# Reshaping a minibinder against an SDR family oxidoreductase

The target is an SDR family oxidoreductase from Actinomycetota: MADGTRTLLVGDGPLADGLHDGLVDRGHVVAQVVPGHAGARSDAGTGSGAGISAGISAAVGLIGEVDLVVHVPQTPSSPTPLLDQSTEQWVEACEAPMAEAFAVARTCRPHLADRARLVWVVSTVAMGGAAGFAGSAAASEGIRALAKGAARQWGPDGLTTAVLAVAPEVAFTPEAGAEVAATTTLADPALGRPGDPYGDLAPLLDLLADPAARFVTGATLVADGGVWMSP

The starting design is an 85-residue minibinder: GDLRLRLTIPLPEDSDEEEVYERAEREVRRFFREVARDDGDVDEEELERVYRRAKRRHRRMFRIVKKGNRLRITFNADQIRRLFR

The binder's first strand pairs with the target's strand at Gln32 and Val34. On one side, binder Leu5, Arg30 and Phe31 meet the target helix carrying Ala58 and Leu62. On the other, binder Arg6, Arg70 and Arg72 form salt bridges with target Asp17, Asp25 and Asp21.

Every structure and outcome here comes from a prediction model, not from a lab measurement. Each mutant is compared with its parent, the best design so far, and all mutations are in the binder.

## 1. Positions 7 and 72

With leucine 7 changed to lysine and arginine 72 to tyrosine, affinity will probably fall sharply. Leu7 rested on target Ala31, and Arg72 paired with target Asp21. The model cannot place this mutant reliably, and either loss could be responsible.

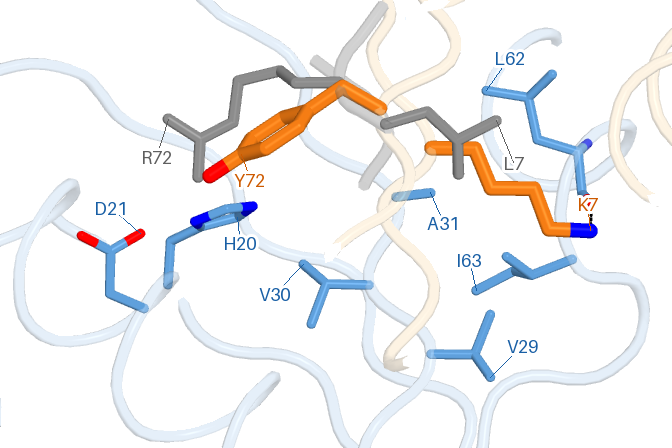
Leucine 7 to lysine and arginine 72 to tyrosine near target Asp21 and Ala31, with old side chains gray, new ones orange and target residues blue. Each close-up shows one of several predicted models, with close polar atoms joined by dashes; the text follows the consensus of the predictions, so the two can differ.

## 2. Positions 70 and 75

The mutant taking arginine 70 to glutamine and phenylalanine 75 to histidine is predicted to bind much more weakly. Arg70 engaged target Val24 and Asp25, while Phe75 grazed target Leu62. No dependable binding geometry emerges to separate the two effects.

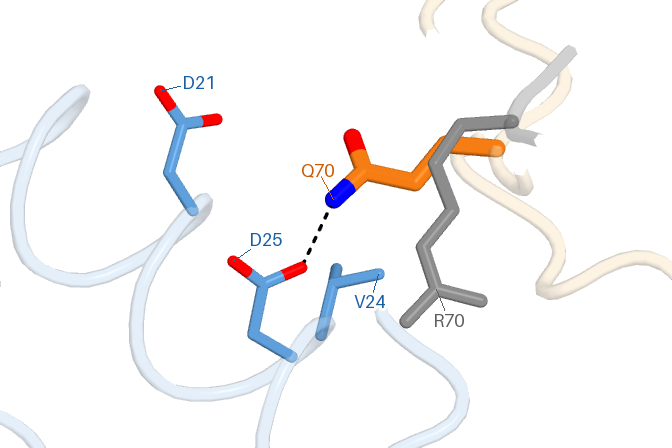
Arginine 70 to glutamine, with target Asp21, Val24 and Asp25.

## 3. Positions 3 and 70

Per the model, binding after leucine 3 to arginine and arginine 70 to glutamate moves downward. Arg3 hydrogen-bonds to the backbone of target Gly51 but gives up leucine's packing on Pro35 and Gly55. Glu70 puts a negative charge beside target Asp25, probably turning attraction into repulsion.

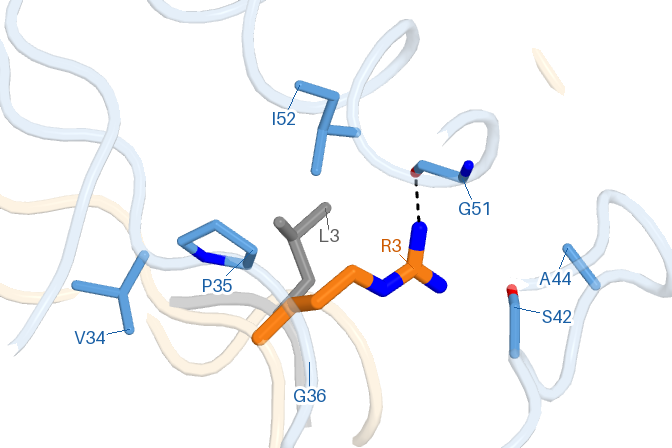
Leucine 3 to arginine, with target Pro35, Gly51 and Ile52.

## 4. Positions 6 and 80

With arginine 6 to glutamate and isoleucine 80 to valine installed, the model expects an inferior binder. Glu6 keeps the backbone pairing with target Gln32 but loses the bridge to Asp17. Position 80 has no lasting contact either way, so the charge reversal is the likelier cause.

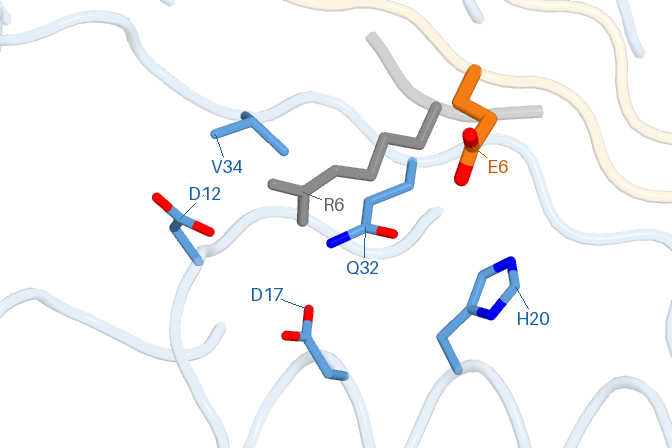
Arginine 6 to glutamate, with target Asp12, Asp17 and Gln32.

## 5. Positions 17, 35, 39 and 47

Changing glutamate 17 to proline, valine 35 to isoleucine, aspartate 39 to glycine and leucine 47 to phenylalanine hurts predicted binding. None held a steady contact before, and now only Ile35 brushes target Ala58. The contacts explain little, though proline and glycine can unsettle helices.

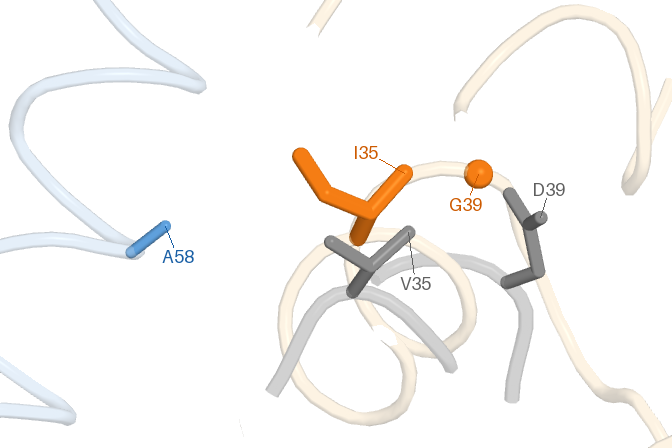
Valine 35 to isoleucine and aspartate 39 to glycine, with target Ala58.

## 6. Position 3

Leucine 3 to asparagine strongly disfavors binding in the model. Leu3 lay against target Pro35, Gly51 and Gly55, and the mutant has no trustworthy placement. Asparagine may be too short to offset its polarity with useful contacts here.

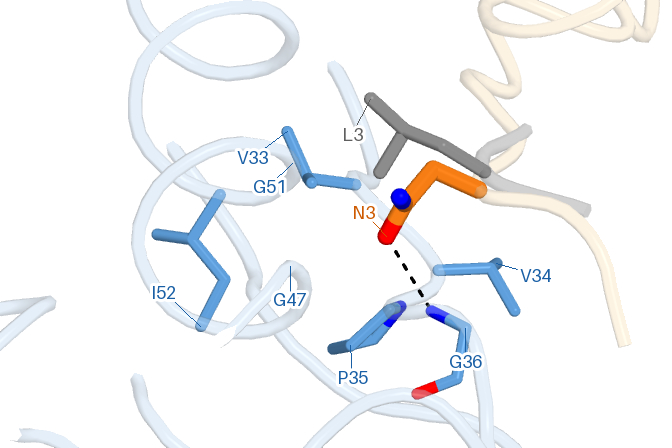
Leucine 3 to asparagine, with target Pro35, Gly51 and Ile52.

## 7. Positions 4 and 34

If arginine 4 becomes leucine and glutamate 34 becomes asparagine, affinity will probably increase. Leu4 gives up a salt bridge to target Asp12 but keeps the backbone pairing with Val34. Asn34 hydrogen-bonds to the backbone of target Gly61, where glutamate only packed, perhaps because an amide can donate to a carbonyl. Both mutations carry forward.

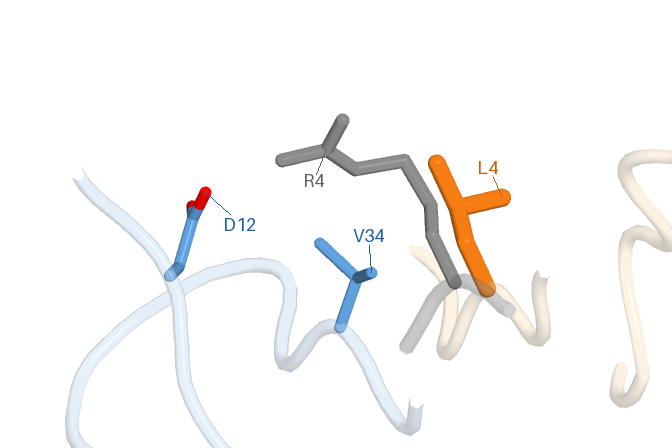
Arginine 4 to leucine, with target Asp12 and Val34.

## 8. Positions 31 and 70

Set against the parent, the mutant with phenylalanine 31 to methionine and arginine 70 to histidine is a far weaker predicted binder. Met31 keeps target Leu62 but lets go of Ala58, and His70 loses the bridges to target Asp21 and Asp25. Binder Leu5 also leaves target Ala58 and Ala59, suggesting looser packing along that helix.

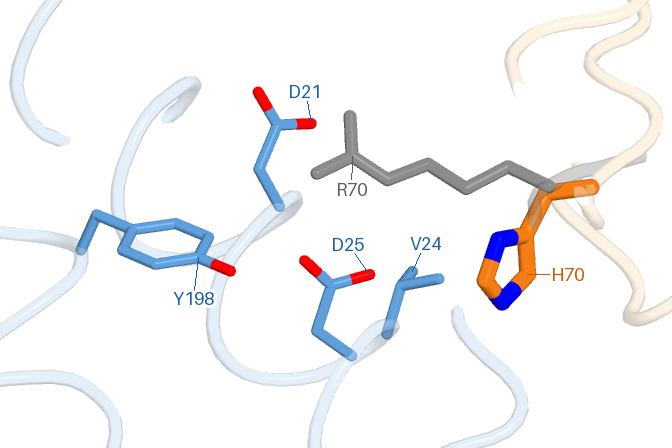
Arginine 70 to histidine, with target Asp21, Val24 and Asp25.

## 9. Position 7

Leucine 7 to glutamine moves modelled binding downward. Glutamine still meets target Leu62, but the binder shifts, and its Thr8 and Pro10 lose packing on the target. A polar group probably suits this greasy spot poorly, which would also fit the earlier lysine.

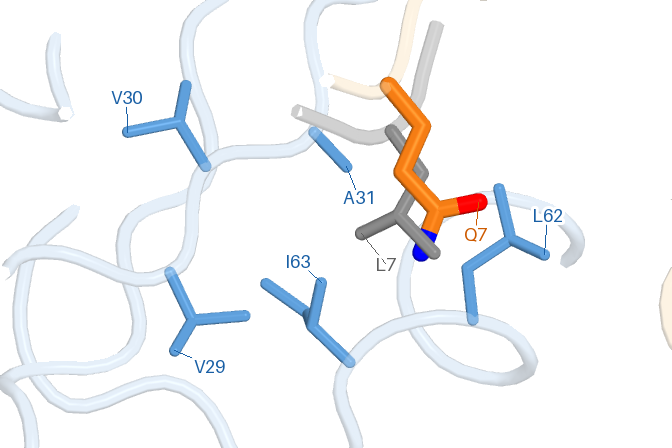
Leucine 7 to glutamine, with target Ala31 and Leu62.

## 10. Position 30

With arginine 30 changed to lysine, the model expects a superior binder. Lysine keeps the packing and backbone hydrogen bond at target Leu62, dropping the bond to Gly61. Elsewhere, binder Arg6 gains bridges to target Asp12 and Asp17, so the benefit may be indirect. This becomes the parent.

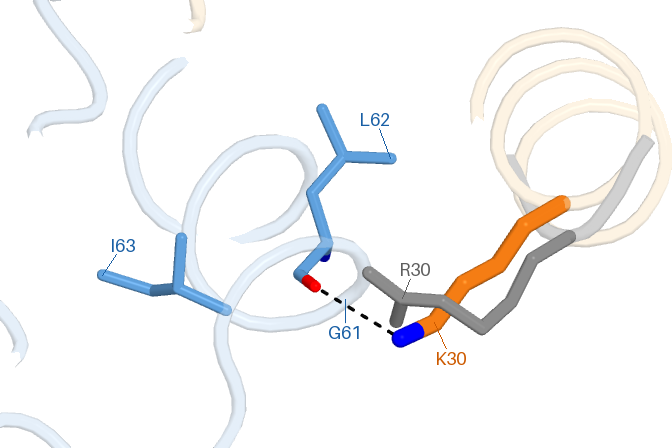
Arginine 30 to lysine, with target Gly61 and Leu62.

## 11. Position 5

The leucine 5 to phenylalanine change badly hurts predicted binding. Leu5 sat between the target's strand and helix. The ring keeps most of those contacts but loses target Ala58, and binder Arg6 loses its salt bridges. The extra bulk may nudge the strand out of place.

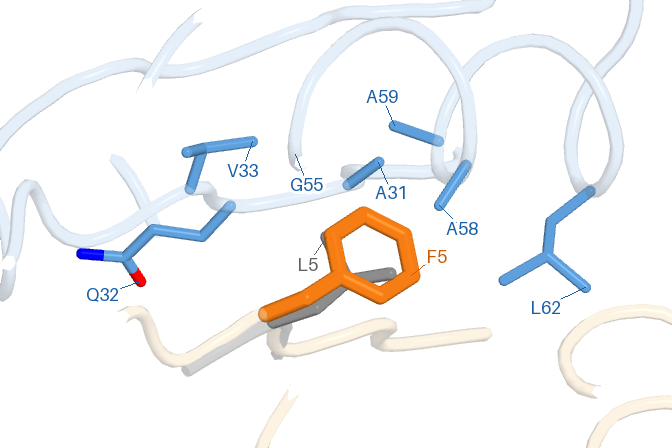
Leucine 5 to phenylalanine, with target Val33, Ala58, Ala59 and Leu62.

## 12. Positions 27 and 75

Glutamate 27 to alanine with phenylalanine 75 to glutamine strongly disfavors modelled binding. Position 27 only skims target Leu62 before and after, whereas Gln75 abandons the ring's packing on it. Losing that hydrophobic cover is a plausible cause.

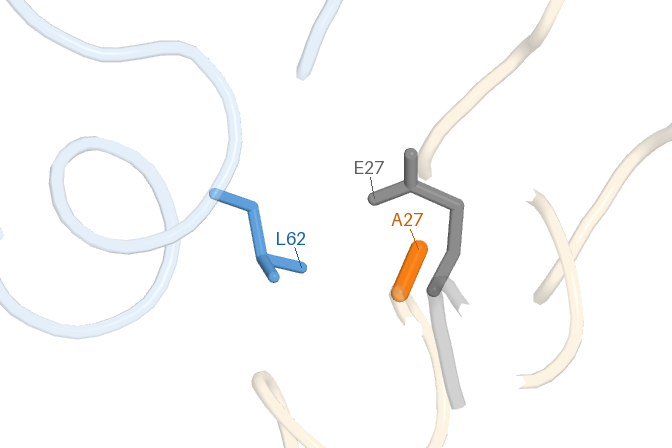
Glutamate 27 to alanine, with target Leu62.

## 13. Positions 3, 6, 9 and 30

Given leucine 3 to tryptophan, arginine 6 to tyrosine, isoleucine 9 to tryptophan and lysine 30 to glutamine, affinity will probably drop steeply. Trp3 spreads along the target helix, and Trp9 reaches target Met1. But Tyr6 cannot form the salt bridges, and Gln30 loses the hydrogen bond to target Leu62. The added bulk apparently fails to compensate.

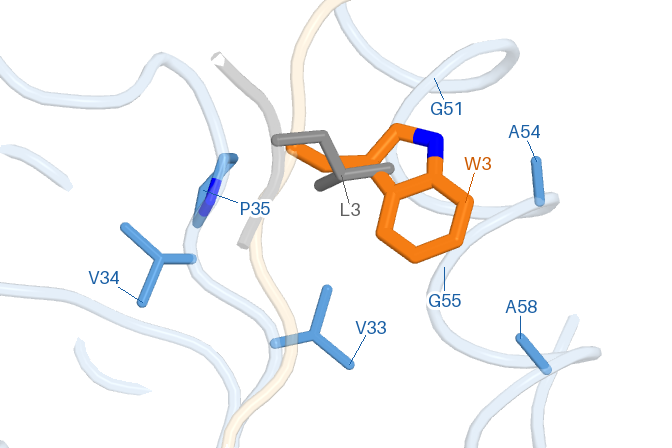
Leucine 3 to tryptophan, with target Gly51, Ala54, Gly55 and Ala58.

## 14. Positions 70 and 81

The mutant with arginine 70 to alanine and arginine 81 to tyrosine is a stronger predicted binder. Ala70 gives up the bridges to target Asp21 and Asp25, while Tyr81, like arginine, only grazes target Ala54 and Ala58. The contacts do not explain the gain, but Arg70 appears dispensable here. Both mutations join the parent.

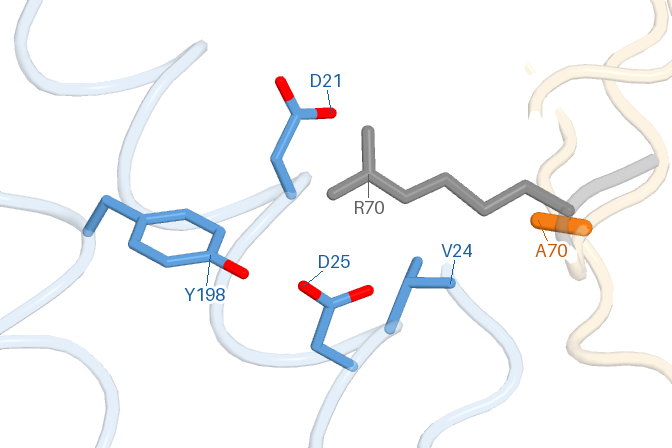
Arginine 70 to alanine, with target Asp21, Val24 and Asp25.

## 15. Positions 2, 5, 31 and 81

After aspartate 2 to glutamate, leucine 5 to phenylalanine, phenylalanine 31 to glycine and tyrosine 81 to glutamate, computed binding moves far downward. Glu2 stays peripheral, and Glu81 hydrogen-bonds to the backbone of target Ala50. However, Gly31 removes the ring covering target Ala58 and Leu62, and Phe5 was already costly alone.

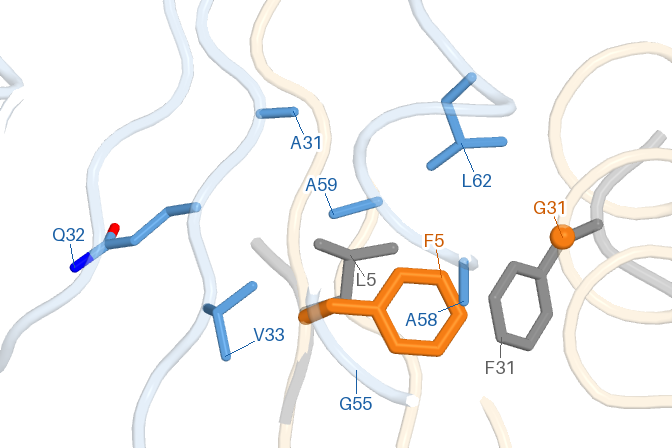
Leucine 5 to phenylalanine and phenylalanine 31 to glycine, with target Ala58 and Leu62.

## 16. Positions 3, 5, 38 and 77

With leucine 3 to glutamine, leucine 5 to valine, aspartate 38 to isoleucine and alanine 77 to phenylalanine installed, the model expects a superior binder. Gln3, longer than asparagine, packs on target Val33, Pro35 and Ile52 and hydrogen-bonds to the Gly51 backbone. Val5 retains only target Ala59.

Two previously idle positions join in: Ile38 meets target Ala54, and Phe77 covers Ala50, Ala54, Gly55 and Ala58. Such small residues leave a flat surface that should suit a ring. No mutation can be credited alone, and all four carry forward.

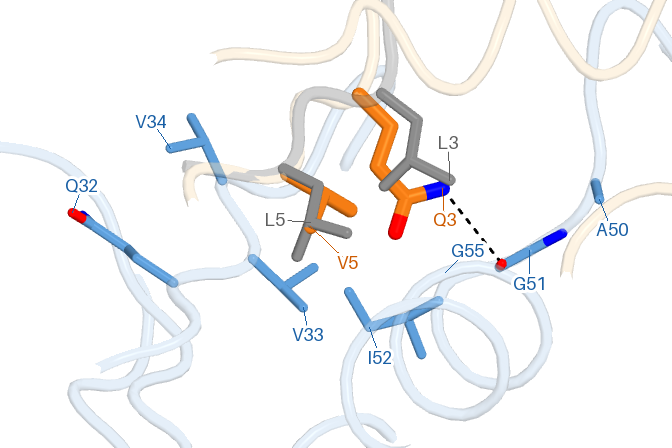
Leucine 3 to glutamine and leucine 5 to valine, with target Val33, Gly51 and Ile52.

## 17. Positions 2 and 10

Changing aspartate 2 to isoleucine and proline 10 to arginine hurts predicted binding. Position 2 stays marginal. Pro10 nestled against target Gly27, His28 and Val29, whereas arginine meets Val24 instead, and binder Ile9 loses target Val29. Compact proline probably fits this end of the strand better.

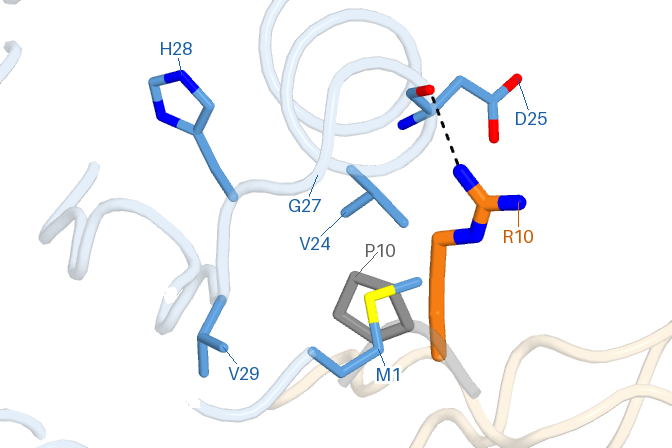
Proline 10 to arginine, with target Val24, Gly27, His28 and Val29.

## The final design

The best design is mutant 16, which also inherits the mutations of mutants 7, 10 and 14. Its interface is modelled with confidence, and its predicted binding is far better than the starting design's.

Its sequence is: GDQLVRLTIPLPEDSDEEEVYERAEREVRKFFRNVARIDGDVDEEELERVYRRAKRRHRRMFRIVKKGNALRITFNFDQIYRLFR

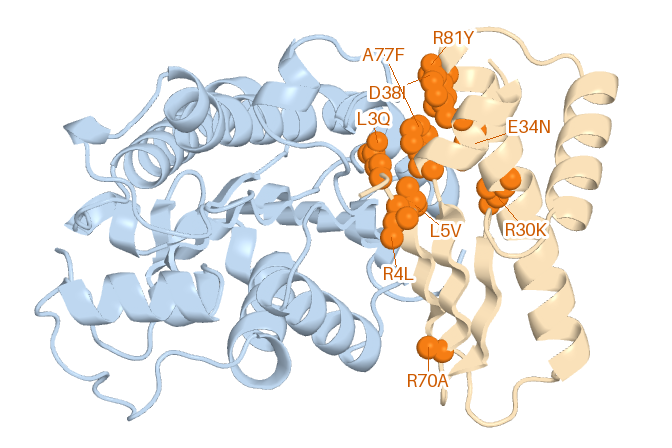
The final complex, with the target pale blue, the binder pale orange and side chains that differ from the start as orange spheres.

## What this target wants

The predictions favor a binder strand paired with target Val30, Gln32 and Val34. Along it, they prefer a modest aliphatic side chain at position 5, leucine at 7 and, less certainly, arginine at 6 and proline at 10. At position 3, leucine or glutamine appears to fit.

Against the target's alanine-rich helix, the favored designs place hydrophobic groups: binder Phe31 and Phe75 on target Leu62, with binder Ile38 and Phe77 around target Ala54. Binder Lys30 and Asn34 meet the helix's end, and Arg72 keeps its bridge to target Asp21. Some salt bridges look expendable, since positions 4 and 70 do without theirs.

The clearest things to avoid, each tested alone, are asparagine at 3, phenylalanine at 5 and glutamine at 7. Combined mutants also argue against removing the rings at 31 and 75, or placing acidic side chains near the target's aspartates.